Student: The target is a DUF3617 domain-containing protein from Alphaproteobacteria.

Target sequence: MLRPGLSIAVLVLALAGCGQASQPIRPGEWEISRSEGARNGPGKLRSSSTRCFRNPSREADPSRKIVLEMIGSDRCDAGKVRVSGGRISGALQCPEFYAFSAHEEPTRGRYSAESVEMTVDMPVFGHVLRQTMTARRVGDC

Starting minibinder sequence: GYSAEIIREVGKSSDNPEFYEILAKIQESNDLSEQVSLLEEAVKKYSKIPEFKIRIGLALKDLFYKAKKDPNVKKSDLERLLKIYKELKQ

A model of the two together, with the target as the first chain:
């Protein structure tokens, strides 16, 4: 009767996954991939870069600061973007400028100690462009 | 922003590589008046295609941001950008 081991292995894997979703982002060297484009288009603009994120103020949970640095928007206010508990939610608040009305850019995602995956939805002339960012920690700085 | 090289690479696999060449030229240029002329061409040729309208709209927004940061911006270039905005709104 040597088949009960499969059930135990499944349980262990499920518990391990849940534990990592609640960890603060680890500072360090991260590879960041960005993409945007029409969902059904043949070409999708992509870029990739590596950045160092530090925690010089020694915050207990630097996750919000690091996520906002990854977003890097100078154009919109991130005060209503929440980063907590492995989740990213809320919206960038983009003020009026020239002919462009004030608007929101819904922001959603998940993070762990060594990964971030998120989207920002930009309204553009009656359409929504989804910008996707994925990031993974690759080492120390 | 995406580099002109990345934009042209995407254009090679597109049914409309000429559109991506216009975008790449906008990205390479340091002259707002030239960038506006290129964007006007893109609007004339491609603004009825939803994917390209989106990309034109993003380029327009970027050029307004560039204009906002430039203390020497020409009023005529701002007026041309505003005209493009109005055309895309319709």
């Amino acid at each position: 009767m040597l088949r009960p081991g499969l059930s135990i292995a499944v349980l262990v894997l499920a518990l391990a996954g849940c534990g990592q979703a609640s960890q603060p982002i680890r500072p360090g060297e991260w590879e960041i991939s960005r993409s945007e484009g029409a969902r059904n288009g043949p070409g999708k603009l992509r870029s990739s870069s590596t950045r160092c994120f530090r925690n010089p103020s020694r915050e207990a949970d630097p996750s919000r600061k690091i996520v906002l640095e990854m977003i890097g928007s100078d154009r919109c206010d991130a005060g209503k973007v929440r980063v907590s508990g492995g989740r990213i939610s809320g919206a960038l608040q983009c003020p009026e400028f020239y002919a462009f009305s004030a608007h929101e850019e819904p922001t959603r995602g998940r993070y762990s100690a060594e990964s971030v995956e998120m989207t920002v939805d930009m309204p553009v002339f009656g359409h929504v462009l989804r910008q996707t960012m994925t990031a993974r920690r690759v080492g120390d700085c | 922003g995406y580099s002109a090289e990345i934009i042209r690479e995407v254009g090679k696999s597109s049914d409309n590589p000429e559109f991506y060449e216009i975008l790449a030229k906008i990205q390479e240029s340091n002259d707002l008046s030239e960038q506006v002329s290129l964007l006007e061409e893109a609007v004339k040729k491609y603004s009825k295609i939803p994917e390209f309208k989106i990309r034109i709209g993003l380029a327009l927004k970027d050029l307004f941001y560039k204009a906002k940061k430039d203390p020497n911006v020409k009023k005529s270039d701002l007026e041309r950008l505003l005209k493009i905005y109005k055309e895309l709104k319709q």

Tutor: All structures and binding effects discussed here are predicted by computation, not measured in a laboratory.

Student: The first step gives the binder lysine in place of Ile6, leucine in place of Tyr65 and arginine in place of Lys89. What happens?

Tutor: Together they are predicted to impair binding severely. Leu65 keeps the tyrosine's contact with target Phe97 but loses Arg75, and the salt bridge from binder Asp62 to Arg75 disappears. Lys6 remains at the fringe, while Arg89 leans more on target Phe125. The losses around Arg75 may matter, but no single replacement can be blamed.

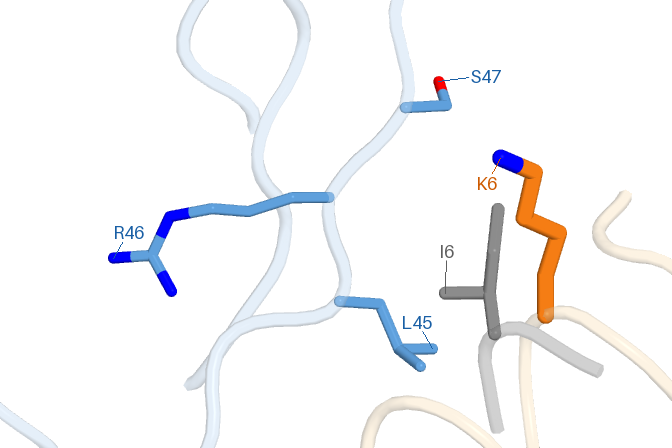
Lysine in place of Ile6 near target Leu45, Arg46 and Ser47, with the old side chain gray, the new one orange and the target's residues blue. These views use one predicted model apiece and draw its polar contacts as dashes; a bond that most other predictions lack is treated as absent in the text.

Student: What about asparagine in place of Ile54, in helix 4?

Tutor: That is predicted to be very damaging. Ile54 rests against target Val124, His127 and Leu129, and with asparagine the binder cannot be placed reliably. A polar amide probably gains little on this largely hydrophobic patch for the water it must shed.

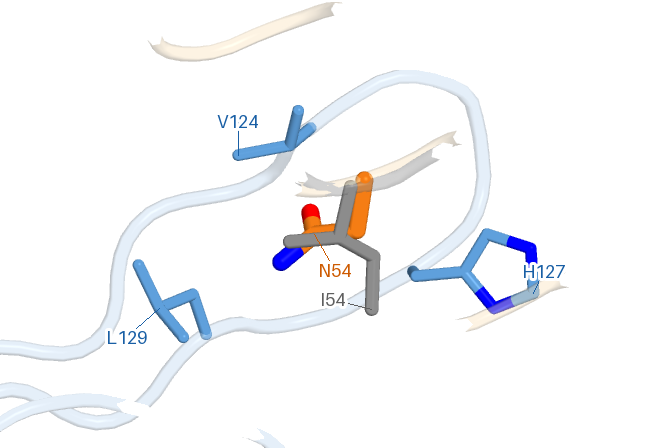
Asparagine in place of Ile54, overlaid on the earlier pose, with target Val124, His127 and Leu129.

Student: Next come tryptophan in place of Lys61, leucine in place of Tyr85 and valine in place of Leu88.

Tutor: This set is predicted to impair binding. Lys61 lies against target Phe100, and the larger tryptophan also reaches Arg75, Phe97, His103 and Met122. Leu85 loses the tyrosine's hydrogen bond to the target's Ala99 backbone. Val88 still meets target Phe125, which trades binder Leu60 for Lys53. The individual effects are inseparable, but a wider footprint evidently guarantees nothing.

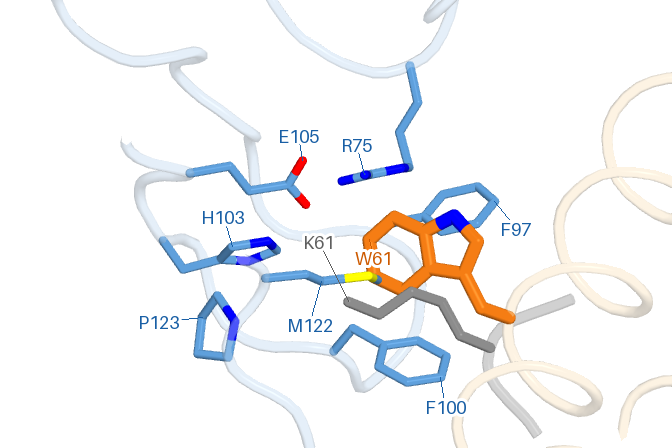
Tryptophan in place of Lys61, with target Arg75, Phe97, Phe100, His103 and Met122.

Student: And lysine in place of Ile54?

Tutor: It is predicted to impair binding greatly. No dependable arrangement of the complex emerges. Despite its hydrocarbon stem, lysine brings a charge that likely suits target Val124 and Leu129 much less than isoleucine's nonpolar branches do.

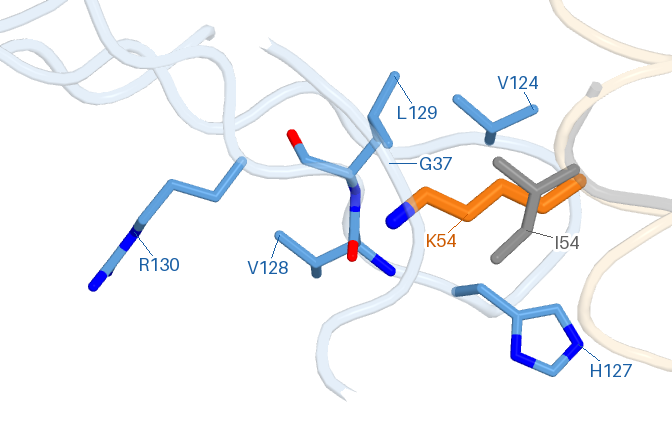
Lysine in place of Ile54, overlaid on the earlier pose, near target Val124, His127 and Leu129.

Student: How does the binder fare with phenylalanine in place of Tyr46, glutamate in place of Tyr65 and lysine in place of Tyr85?

Tutor: The combination is predicted to be highly damaging, and the binder's position becomes uncertain. Tyr46 has no lasting contact with the target, but Tyr65 covers target Arg75 and Phe97, and Tyr85 covers Ala99, Phe100 and Phe125. Exchanging those rings for charges beside an aromatic surface is a plausible cause, though not an isolated one.

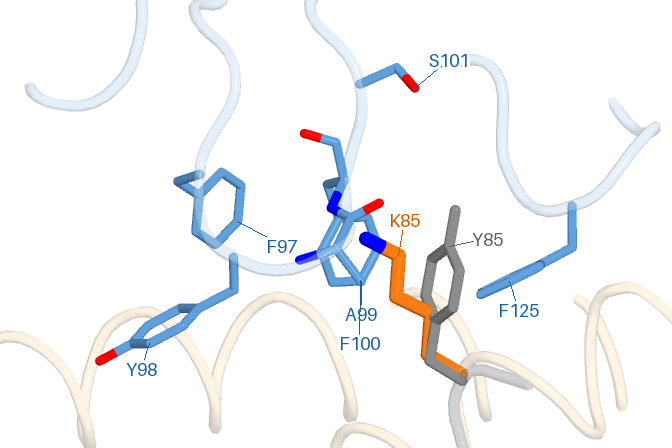
Lysine in place of Tyr85, overlaid on the earlier pose, with target Ala99, Phe100 and Phe125.

Student: What does glutamine in place of Arg55, in helix 4, do?

Tutor: It is predicted to be damaging. Arg55 lies against target Leu45 and hydrogen-bonds to the backbone of Gly43. Glutamine loses that bond and only grazes Glu36 and Leu45, so it may simply cover this spot too poorly.

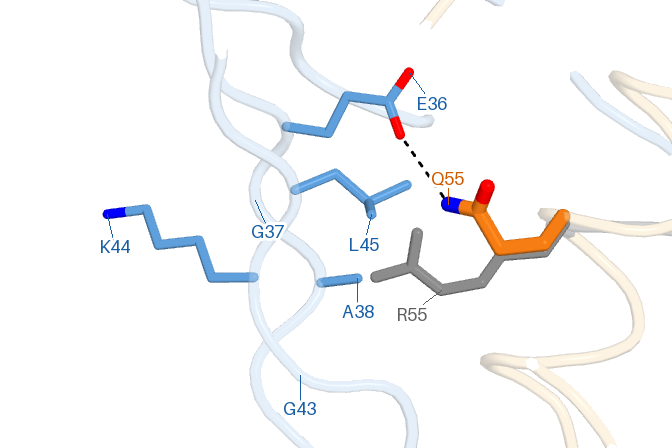
Glutamine in place of Arg55, with target Glu36, Gly43 and Leu45.

Student: And histidine in place of Arg55?

Tutor: Histidine is predicted to improve binding, and it enters the working design. It too lacks the Gly43 bond, but stays against target Leu45, perhaps because a flat ring sits well on leucine. Nearby, binder Glu51 gains a salt bridge with target Lys44, binder Pro50 reaches His127, and binder Val10 moves from Gly43 to Lys44, although Ile54 loses target Val124.

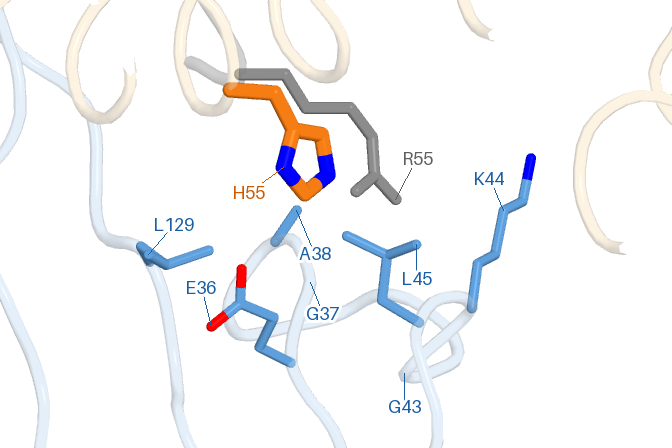
Histidine in place of Arg55, with target Gly43, Lys44 and Leu45.

Student: With His55 present, what about valine in place of Ile54?

Tutor: This replacement is predicted to be advantageous and is carried forward. Valine keeps the contacts isoleucine now has with target Ala38, His127 and Leu129, and binder His55 gains target Glu36. Still branched and nonpolar but one carbon smaller, valine may let the helix settle more comfortably.

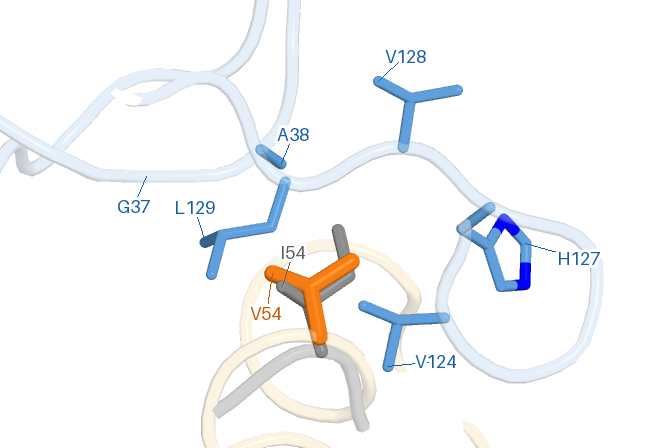
Valine in place of Ile54, with target Ala38, His127 and Leu129.

Student: The next step puts aspartate in place of Glu51, near the start of helix 4.

Tutor: That is predicted to impair binding sharply. In the current working design Glu51 only brushes target Ala38 and Pro42, whereas aspartate rests against Gly41. The charge is unchanged, and these contacts do not explain so large an effect.

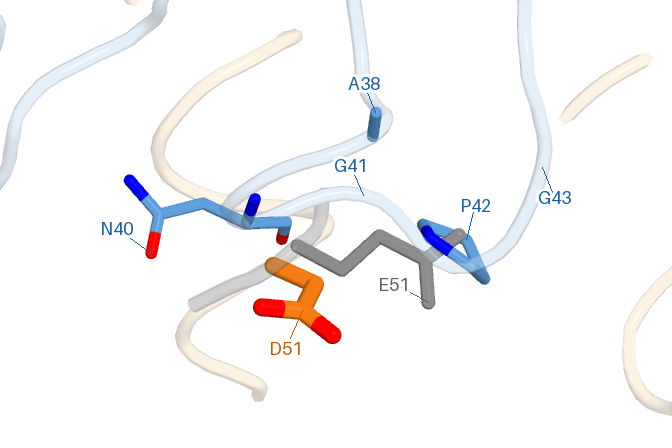
Aspartate in place of Glu51, with target Ala38, Gly41 and Pro42.

Student: What follows from glutamate in place of Tyr20, in helix 2?

Tutor: The replacement is predicted to be severely damaging. Tyr20 just skims target Leu45, while glutamate meets Lys44 and forms a salt bridge with Arg46. The whole binder shifts, adding salt bridges from its Lys61 and Lys69 to target Glu105 and Asp74, but its Tyr2 leaves target Glu36, Leu45 and Arg46. The new charge pairs apparently cannot make up for the original fit.

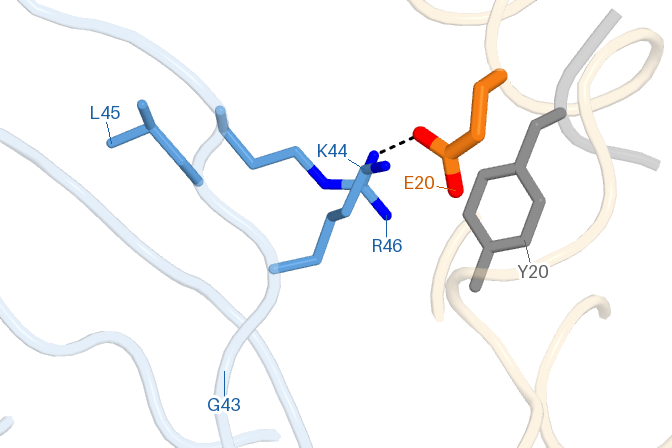
Glutamate in place of Tyr20, with target Lys44, Leu45 and Arg46.

Student: And histidine in place of Ile7, in helix 1?

Tutor: Here the change is predicted to impair binding heavily. Ile7 lightly touches target Leu45, and histidine holds no consistent contact. Binder Val10, Val54 and His55 also lose target Lys44, Ala38 and Glu36, respectively, suggesting that the isoleucine helps position the surrounding interface.

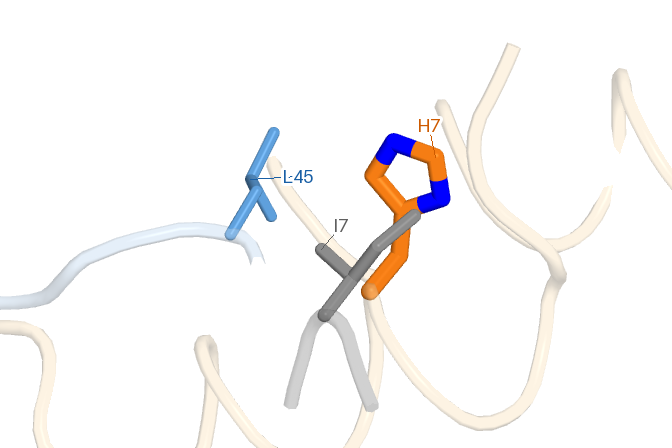
Histidine in place of Ile7, beside target Leu45.

Student: What about histidine in place of Val54?

Tutor: That is predicted to be very damaging. Valine fits among target Ala38, His127 and Leu129, but histidine leaves the complex without a trustworthy placement. Taken with asparagine and lysine, this suggests the site needs a compact, nonpolar side chain.

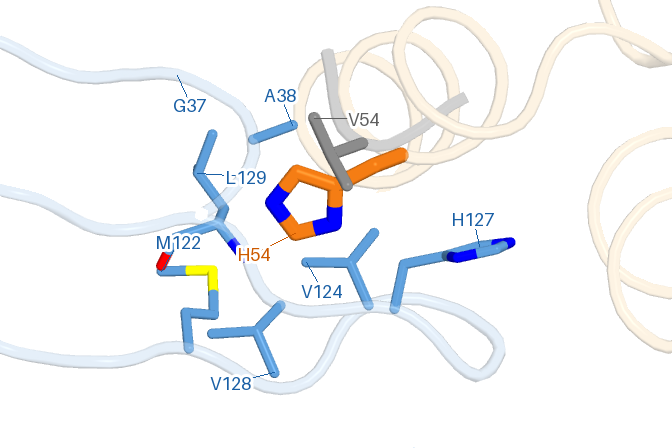
Histidine in place of Val54, overlaid on the earlier pose, with target Ala38, His127 and Leu129.

Student: Then isoleucine in place of Leu60, also in helix 4?

Tutor: Isoleucine is predicted to impair binding drastically. Leu60 nestles against target Phe100 and Phe125, and its isomer yields no reliable bound position. Both are hydrophobic, so shape is the likely issue: isoleucine branches nearer the backbone, which may disturb the helix or its fit against those rings.

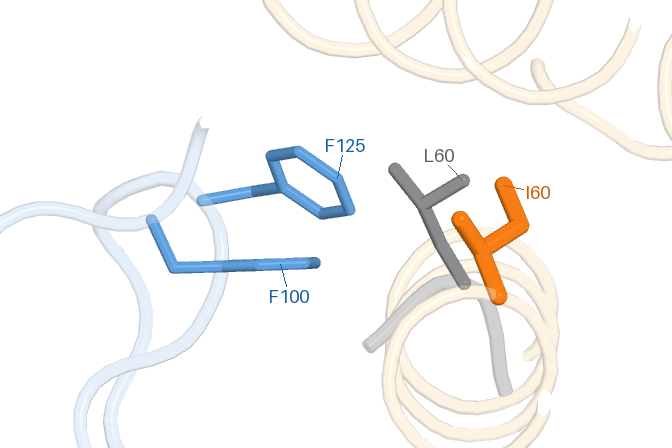
Isoleucine in place of Leu60, with target Phe100 and Phe125.

Student: How about glutamine in place of His55, glutamate in place of Tyr65 and glutamine in place of Leu82?

Tutor: As a group they are predicted to be strongly damaging. Gln55 reduces histidine's contacts with target Glu36 and Leu45 to glancing ones with Gly37, Leu45 and Leu129. Glu65 keeps target Phe97 and forms a salt bridge with Arg75, while Gln82 loses a faint contact with Ala99. Binder Tyr2 gains a hydrogen bond to the target's Leu45 backbone, but binder Val54, Leu58 and Leu60 lose target Ala38, Met122 and Phe125, respectively. The polar gains seem not to repay the lost packing.

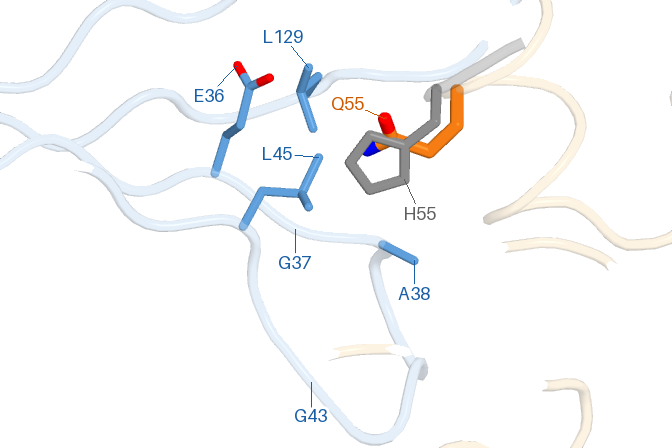
Glutamine in place of His55, with target Glu36, Gly37, Leu45 and Leu129.

Student: What happens with arginine in place of His55, restoring the original residue?

Tutor: The reversal is predicted to impair binding greatly. Arginine keeps target Leu45 but not Glu36, and its earlier Gly43 bond does not return. Binder Val54 and Leu58 lose target Ala38 and Met122, so the compact ring may help its neighbors seat properly.

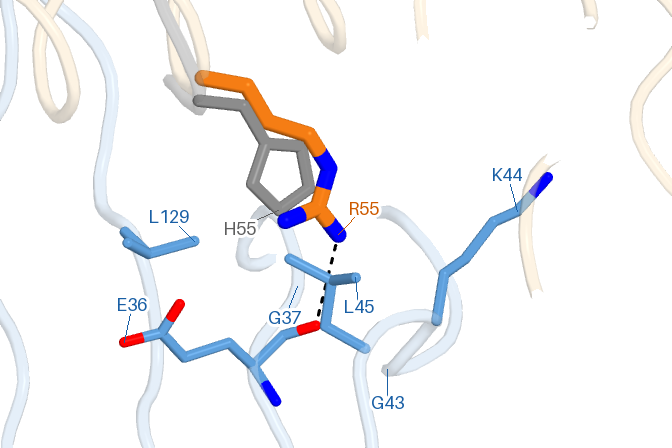
Arginine in place of His55, with target Glu36, Gly43 and Leu45.

Student: And phenylalanine in place of Tyr2, glutamate in place of Ile6 and phenylalanine in place of Tyr85?

Tutor: This combination is predicted to be advantageous and joins the working design. Phe2, in the opening loop, retains target Glu36, Leu45, Arg46 and Ser47, and Glu6 touches Ser47 as isoleucine does. Phe85, in helix 5, keeps Ala99, Phe100 and Phe125 without the hydrogen bond to Ala99. Binder His55 gives up target Glu36 and hydrogen-bonds to the Gly43 backbone. Both tyrosine hydroxyls appear dispensable, but no one replacement can take the credit.

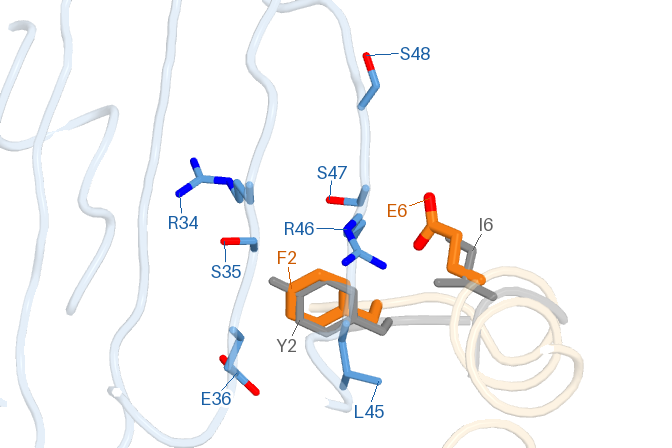
Phenylalanine in place of Tyr2 and glutamate in place of Ile6, with target Glu36, Leu45, Arg46 and Ser47.

Student: Which design is best overall?

Tutor: The one carrying Phe2, Glu6, Val54, His55 and Phe85. It is predicted to bind far better than the starting design, with a confidently modelled interface.

Final sequence: GFSAEEIREVGKSSDNPEFYEILAKIQESNDLSEQVSLLEEAVKKYSKIPEFKVHIGLALKDLFYKAKKDPNVKKSDLERLLKIFKELKQ

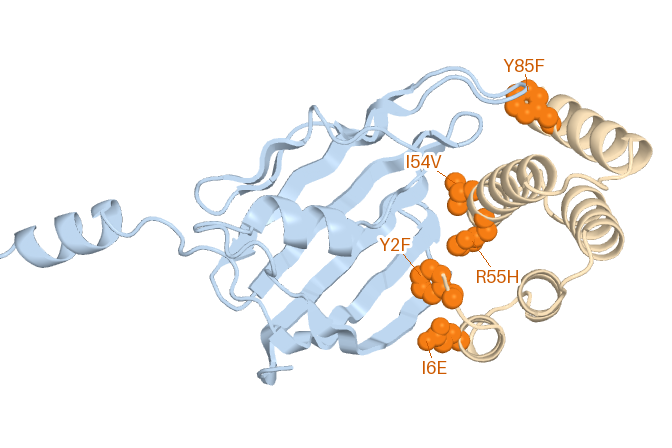
The whole final complex, with the target pale blue, the binder pale orange and the side chains that differ from the start as orange spheres.

Student: So what does this target want from a binder?

Tutor: The predictions favor closely fitted, mostly nonpolar coverage of three areas. Around target Leu45, they favor an aromatic ring at binder position 2 and histidine at 55, supported by Ile7, Val10 and Tyr20. At target Ala38, Val124 and Leu129, they favor a small hydrophobic residue at binder position 54, with valine ahead of isoleucine and Leu58 alongside.

On the target's aromatic surface of Phe97, Tyr98, Phe100 and Phe125, the favored design uses leucine at 60 and 88 and rings at 64, 65 and 85, with binder Asp62 pairing with target Arg75. Leu60 is tested alone, whereas positions 65, 85 and 88 change only in groups, and 62 and 64 never change.

The predictions argue against polar or charged residues at 54, glutamine or arginine at 55, and histidine at 7. They also disfavor seemingly mild exchanges, namely isoleucine at 60 and aspartate at 51, and new salt bridges that come at the expense of existing packing.